A tryptophan in a loop, beside a stretch of helical surface rich in leucine and alanine, marks this site on the target, a DUF2267 domain-containing protein. The binder is a nanobody, numbered sequentially along its chain. All structures and binding changes here are computed, not measured.

Target sequence: MTVPSTFVHASRDLERFLLDARDELSHATTHQTWQSVLAVLVTFPARLTAEQGLVFADALPPLLAAMFLQDWDRSQPPKPFAGRAELAREAMAFRGDHNIIPESGIADVARALRRHVEPQAFERALAELPPGARAFWAVE

Starting nanobody: EVQLVESGGGLVQAGESLRLSCAASGSTSNIVMAGWYRQPPGKQREGVAAITVLGAEIYAESVKGRFAISKANAKNTVYLQMNSLRPEDTAVYYCKVWKAHGSYWGQGTQVTVSS

Structure prediction before any mutation:
């Protein structure tokens, strides 16, 4: 799925985030970057209940929150959190023909995202989520 | 800037229905999502439902099947239809709207469900 062009063109906050994420991921374009961000935002919410997803969405920049909720598949029970390597492989498999997220992609996106959220609110949100959530968004 | 006004709350009996409305005014362009939260007595505010600009709907498990979120873009209004109400649904209900550059809360409307 591609980012609707009206969202990208209408939001300076989303653009600033995508430029930061592009640099962390070492991508050439914001289009490549958006595909990697989507891979992370499909992988992470697969571990959340609907209530937990609303908690997480409330801590995100608004357009990212809307985009993650838009395509969030809630047809299956939440998956358990897994180790970072397994989660990275899941993110890499998301639309494999179109997604070039590197093995470090979860951490790369996390570093960018943490610069674009209110830090205390983000940590409070993670504290309400399953224990693996904090590890998922951990950065060095 | 956006102003949000909730209405439709009140006192009802268990099993009855209420419809909450949230009318948005001011700079309503670029709204990307709207939602309803509630704060039960003595508890933290919790998410109830959300709807994205493209129409995806999210519901807390405790209300799924009983509550329905919808929007009327022409009226800049978001609704929460609450059916089969239970005493546990008693709370102050807040509307929240996300714009591309920030979010806004309403003042809240009380819903009380007696048994």
């Amino acid at each position: 799925m591609t980012v609707p062009s009206t969202f990208v063109h209408a939001s300076r906050d989303l653009e600033r985030f995508l430029l930061d994420a592009r640099d962390e991921l070492s991508h050439a374009t914001t289009h490549q970057t958006w595909q990697s961000v989507l891979a992370v935002l499909v992988t992470f919410p697969a571990r959340l209940t609907a209530e937990q997803g609303l908690v997480f969405a409330d801590a995100l920049p608004p357009l990212l929150a809307a985009m993650f909720l838009q395509d969030w598949d809630r047809s299956q029970p939440p998956k358990p959190f897994a180790g970072r390597a397994e989660l990275a492989r899941e993110a890499m498999a998301f639309r494999g023909d179109h997604n070039i997220i590197p093995e470090s992609g979860i951490a790369d996106v996390a570093r960018a995202l943490r610069r674009h959220v209110e830090p205390q609110a983000f940590e409070r949100a993670l504290a309400e989520l399953p224990p693996g959530a904090r590890a998922f968004w951990a950065v060095e | 800037e956006v102003q949000l006004v909730e209405s439709g709350g009140g006192l009802v009996q268990a099993g009855e229905s209420l419809r909450l409305s949230c009318a948005a005014s001011g700079s309503t362009s670029n709204i990307v999502m709207a939602g309803w939260y509630r704060q039960p007595p003595g508890k933290q505010r919790e998410g109830v439902a959300a709807i994205t600009v493209l129409g995806a709907e999210i519901y807390a498990e405790s209300v799924k099947g009983r509550f329905a979120i919808s929007k009327a873009n022409a009226k800049n209004t978001v609704y929460l239809q609450m059916n089969s109400l239970r005493p546990e649904d008693t709370a102050v209900y807040y509307c929240k709207v996300w714009k591309a550059h920030g979010s806004y809360w309403g003042q809240g409307t009380q819903v009380t469900v007696s048994s």

The nanobody's CDR2 lies against that tryptophan, Trp72, and target Leu54, Leu69 and Gln70. CDR1 covers the target's Pro62 to Ala66 stretch, and CDR3 reaches its Asp58 and Ala10. This design is the initial running best.

The first mutant is G55L, at a CDR2 glycine that only grazes target Gln70. Introducing it sharply decreases predicted affinity. The leucine makes no better contact, and binder Ile58 loses its packing against target Trp72. The loop may need a backbone shape that glycine adopts more easily.

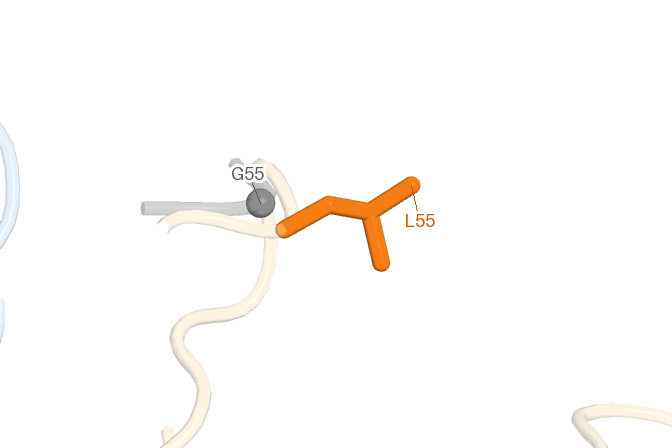
G55L, with the old side chain gray and the new one orange; target residues, blue in the close-ups, are too distant to appear here. These views use one predicted model apiece and draw its polar contacts as dashes; some don't hold up in repeat predictions, and the text doesn't count them.

I58V shortens a CDR2 isoleucine that rests against target Leu54, Leu69, Trp72 and Arg74. In predicted binding, the result is near parity with the running best, so Ile58 stays. Valine gives up Arg74 but keeps the hydrophobic partners, which seems to suffice. Binder Tyr37 also gains a hydrogen bond to the backbone of target Leu54.

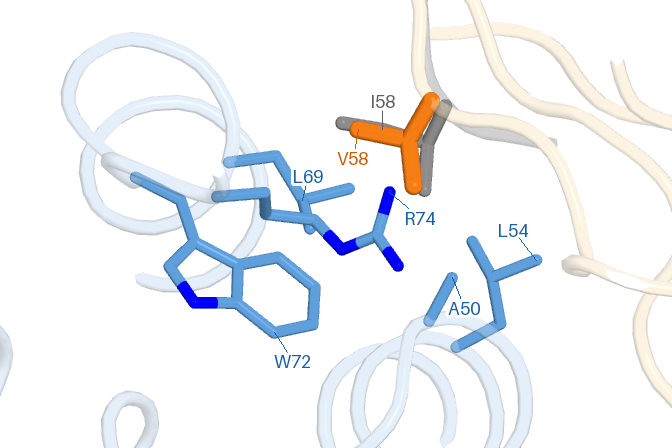
I58V with target Leu54, Leu69, Trp72 and Arg74.

I58Y puts an aromatic ring among the same target residues. This mutant probably binds far less strongly. It cannot be placed reliably on the target, perhaps because tyrosine is too bulky for the space.

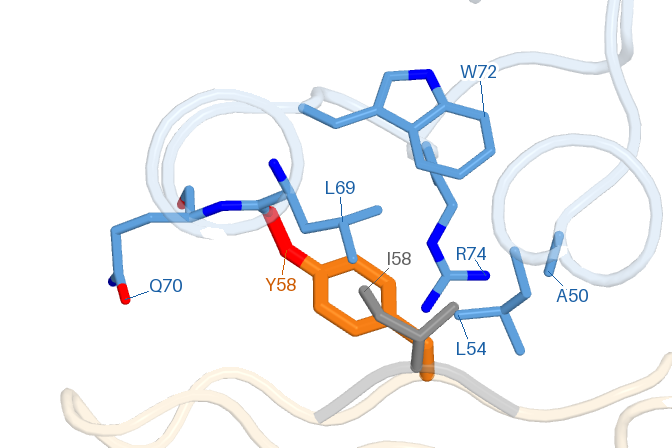
I58Y with target Leu54, Leu69, Gln70 and Trp72.

V32L lengthens a CDR1 valine touching target Pro62, Leu63 and Ala66. Its predicted affinity comes out about even, and it is not kept. Leucine holds Pro62 and Leu63 but leaves Ala66, while binder Ala100 loses target Leu63. The extra carbon apparently buys nothing.

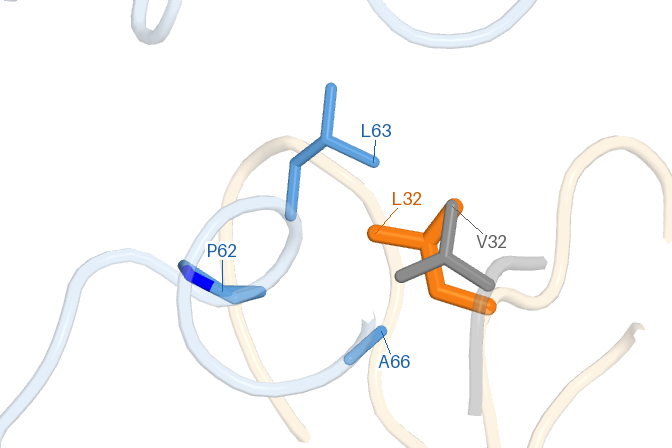
V32L with target Pro62, Leu63 and Ala66.

V53L/I58R alters the CDR2 valine lying on target Phe7 and the isoleucine beside target Trp72. Introducing the pair greatly decreases predicted affinity, and no dependable bound structure emerges. A charge among hydrophobic neighbors is the likelier cause, although neither change is tested alone.

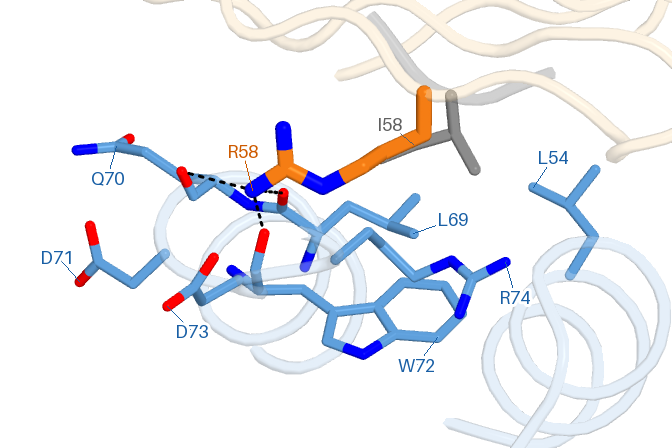
I58R with target Leu54, Leu69, Trp72 and Arg74.

V53I adds a carbon to that valine on target Phe7. Modelled binding is roughly level with the running best, which stands. Isoleucine still touches only Phe7, so the added bulk seems to find no new partner.

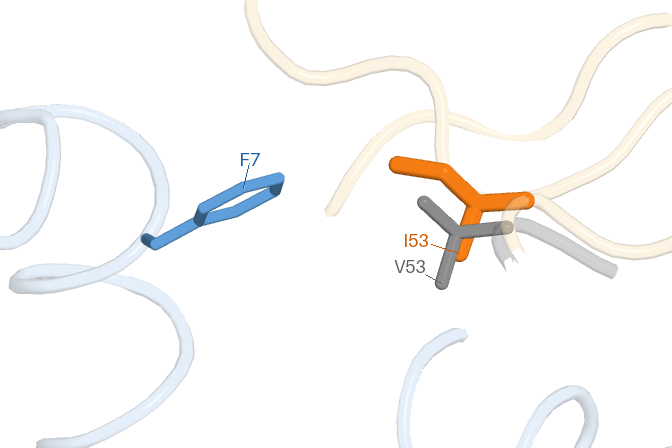
V53I with target Phe7.

T52Y replaces a CDR2 threonine that sits against target Leu69 and Gln70 and hydrogen-bonds to the latter. The mutant probably binds much less strongly. Its position on the target is uncertain, but a large ring plausibly cannot reproduce the close fit of threonine and its hydroxyl.

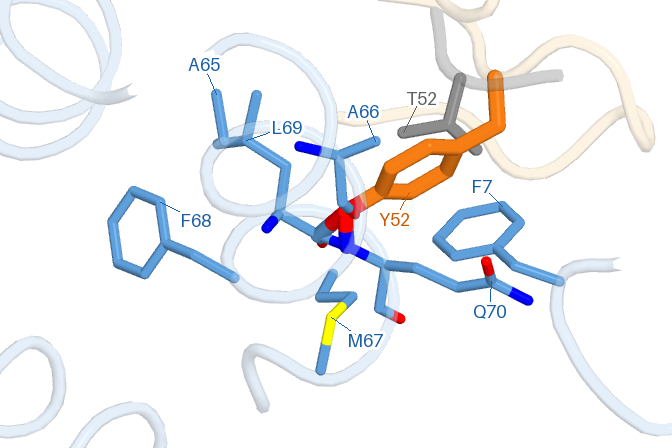
T52Y with target Phe7, Ala66, Leu69 and Gln70.

L54I moves the branch point of the binder's own Leu54, a CDR2 residue leaning on target Gln70. Its predicted affinity comes out behind. The Gln70 contact survives, and binder Tyr37 and Ala100 gain hydrogen bonds, but binder Thr52 loses target Leu69. Branching next to the backbone may nudge the loop out of place.

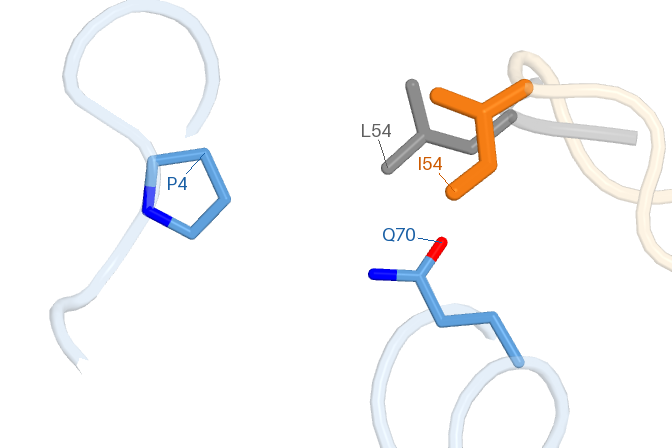
L54I with target Pro4 and Gln70.

Y59H/K96L changes a CDR2 tyrosine that skims target Ala50 and the CDR3 lysine that forms a salt bridge with target Asp58. Together they decrease predicted affinity steeply, leaving no trustworthy bound arrangement. Leucine cannot pair with a carboxylate, so the lost bridge is the natural suspect, though the histidine may contribute.

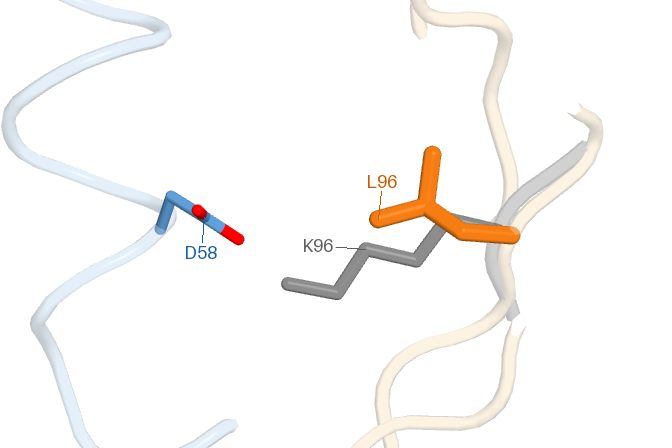
K96L with target Asp58, the mutant overlaid on the earlier design's pose.

A56K/A100Q replaces two alanines, one in CDR2 touching target Gln70 and one in CDR3 touching target Leu63. The result is a predicted gain in binding, and this becomes the running best. Lys56 keeps Gln70 and hydrogen-bonds to the backbone of target Trp72, while Gln100 shifts to target Ala10. Binder Tyr37 bonds to the target's Leu54 backbone, and binder His101 to its Asp13. Longer polar side chains seem to reach partners that alanine cannot, but the credit cannot be divided between them.

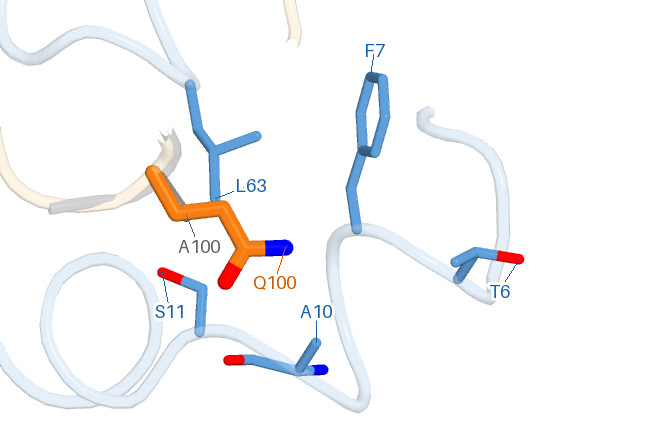
A100Q with target Phe7, Ala10, Ser11 and Leu63.

On that background, V53I/I58L changes the valine on target Phe7 and the isoleucine now touching target Leu54, Leu69 and Trp72. The mutant probably binds about as strongly, and is not carried forward. Ile53 keeps Phe7, Leu58 trades Leu69 for target Ala50 and Arg74, and binder Tyr37 loses its hydrogen bond. These similar aliphatic side chains appear to rearrange contacts without net benefit.

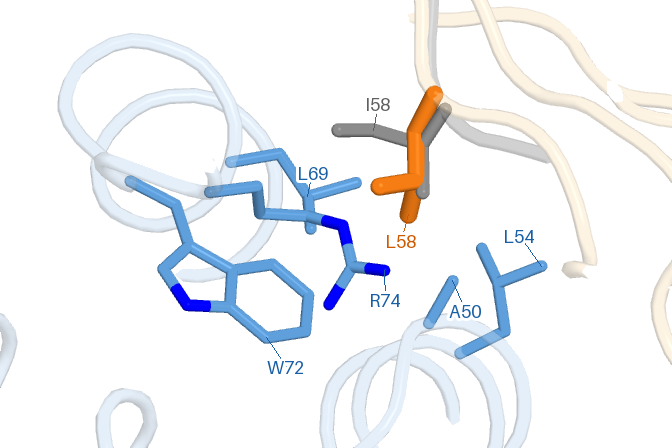
I58L with target Ala50, Leu54, Leu69, Trp72 and Arg74.

M33A trims a CDR1 methionine lying across target Ala65, Ala66 and Leu69. Its predicted affinity comes out ahead, making it the running best. Alanine only brushes Ala66, and binder Ile58 loses Leu69. However, binder Trp98 now reaches target Ala57 and Ala65, and binder Lys56 bonds to the Leu69 backbone. The methionine may have been propping the surfaces apart: a residue can make contacts of its own while denying them to its neighbors.

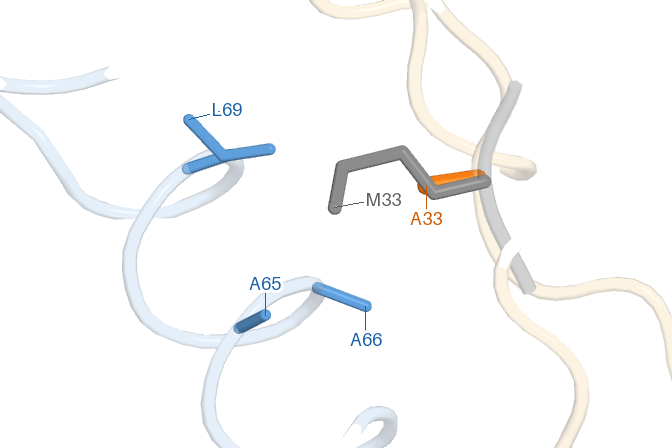
M33A with target Ala65, Ala66 and Leu69.

A50F/W98I enlarges a CDR2 alanine just within reach of target Leu54 and Leu69, and shrinks the CDR3 tryptophan covering target Ala57, Pro62 and Ala65. Introducing both causes a large drop in predicted affinity. Phe50 does pack against the two leucines, but Ile98 retains only Pro62. Binder Tyr37 loses its packing on target Leu54, and Lys56 its bonds to the target's Leu69 and Gln70 backbone. A new salt bridge from binder Glu61 to target Arg74 does not compensate. The phenylalanine may act as a wedge, the tryptophan's broad face may be missed, or both.

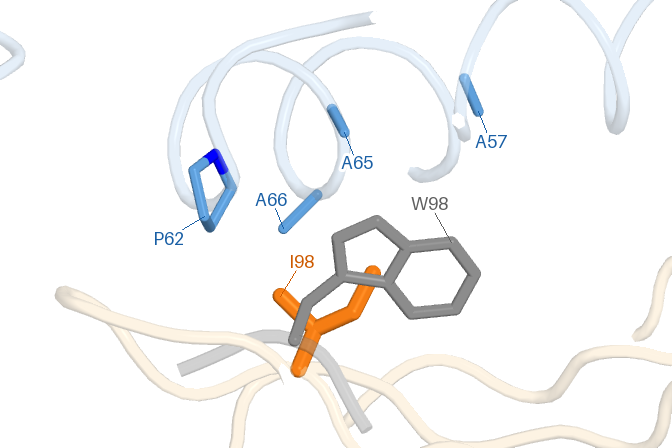
W98I with target Ala57, Pro62, Ala65 and Ala66.

K99S shortens a CDR3 lysine in marginal contact with target Pro62. Computed binding shows a gain over the running best, and the change is kept. Serine hardly touches Pro62 either, but neighboring Trp98 acquires a hydrogen bond to the backbone of target Ala57. The benefit looks indirect, with the smaller residue perhaps letting the tryptophan settle.

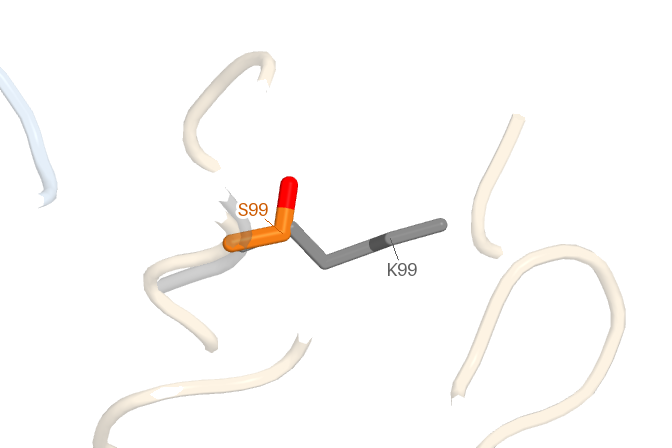
K99S, with no target residue near enough to draw.

I58V/Q100S shortens the isoleucine against target Leu54, Trp72 and Arg74, and the glutamine, which in the running best rests on target Leu63. This mutant probably binds about as strongly, so it is not adopted. Valine again gives up Arg74, while Ser100 keeps Leu63 and bonds through its backbone to target Ser11. These small shifts may cancel, or each may matter little.

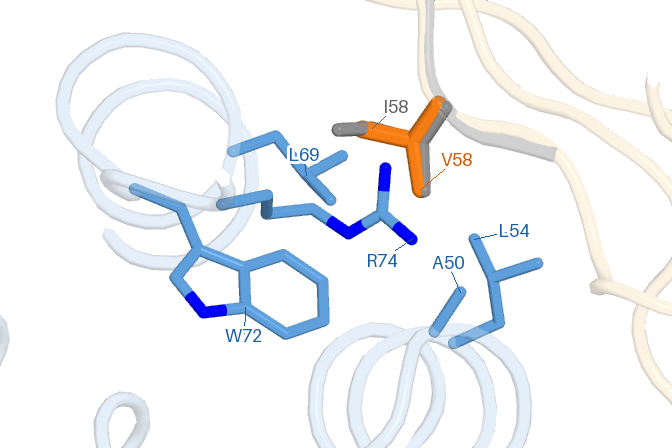
I58V with target Ala50, Leu54, Leu69, Trp72 and Arg74.

The best design overall is M33A/A56K/K99S/A100Q. It is predicted to bind far better than the start, with a confidently modelled interface.

Final sequence: EVQLVESGGGLVQAGESLRLSCAASGSTSNIVAAGWYRQPPGKQREGVAAITVLGKEIYAESVKGRFAISKANAKNTVYLQMNSLRPEDTAVYYCKVWSQHGSYWGQGTQVTVSS

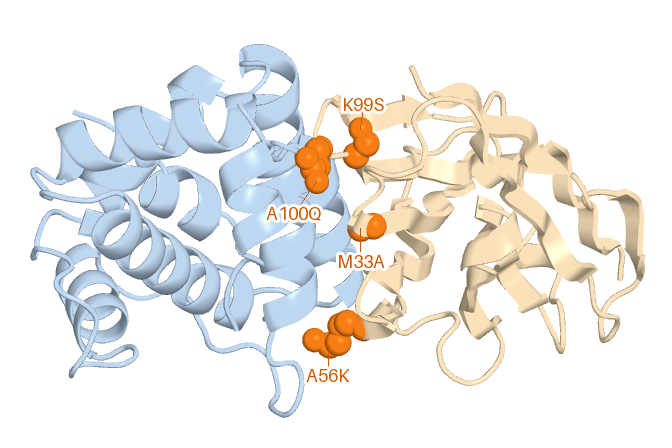
The final complex, with the target pale blue, the binder pale orange and the side chains that differ from the start as orange spheres.

For this target, the predictions favor a close fit with hydrogen bonds to its exposed backbone. Binder Lys56 bonds to the main chain of target Leu69, Gln70 and Trp72, and Tyr37 to that of target Leu54. Trp98 bonds to that of target Ala57 while laying its ring over Pro62 and Ala65. Small residues at binder positions 33 and 99 appear to help this fit.

They also favor keeping the binder's Lys96 opposite target Asp58, its compact Thr52 and its Leu54 against target Gln70, and glycine at 55. Binder position 58 suits a medium aliphatic side chain, whether isoleucine, valine or leucine, while 32 and 53 accept conservative swaps and 100 accommodates glutamine or serine. The changes to avoid are bulk at 52 or 55, isoleucine at 54 and tyrosine at 58. On the weaker evidence of paired changes, the predictions also disfavor arginine at 58, phenylalanine at 50, and aliphatic replacements for Lys96 or Trp98.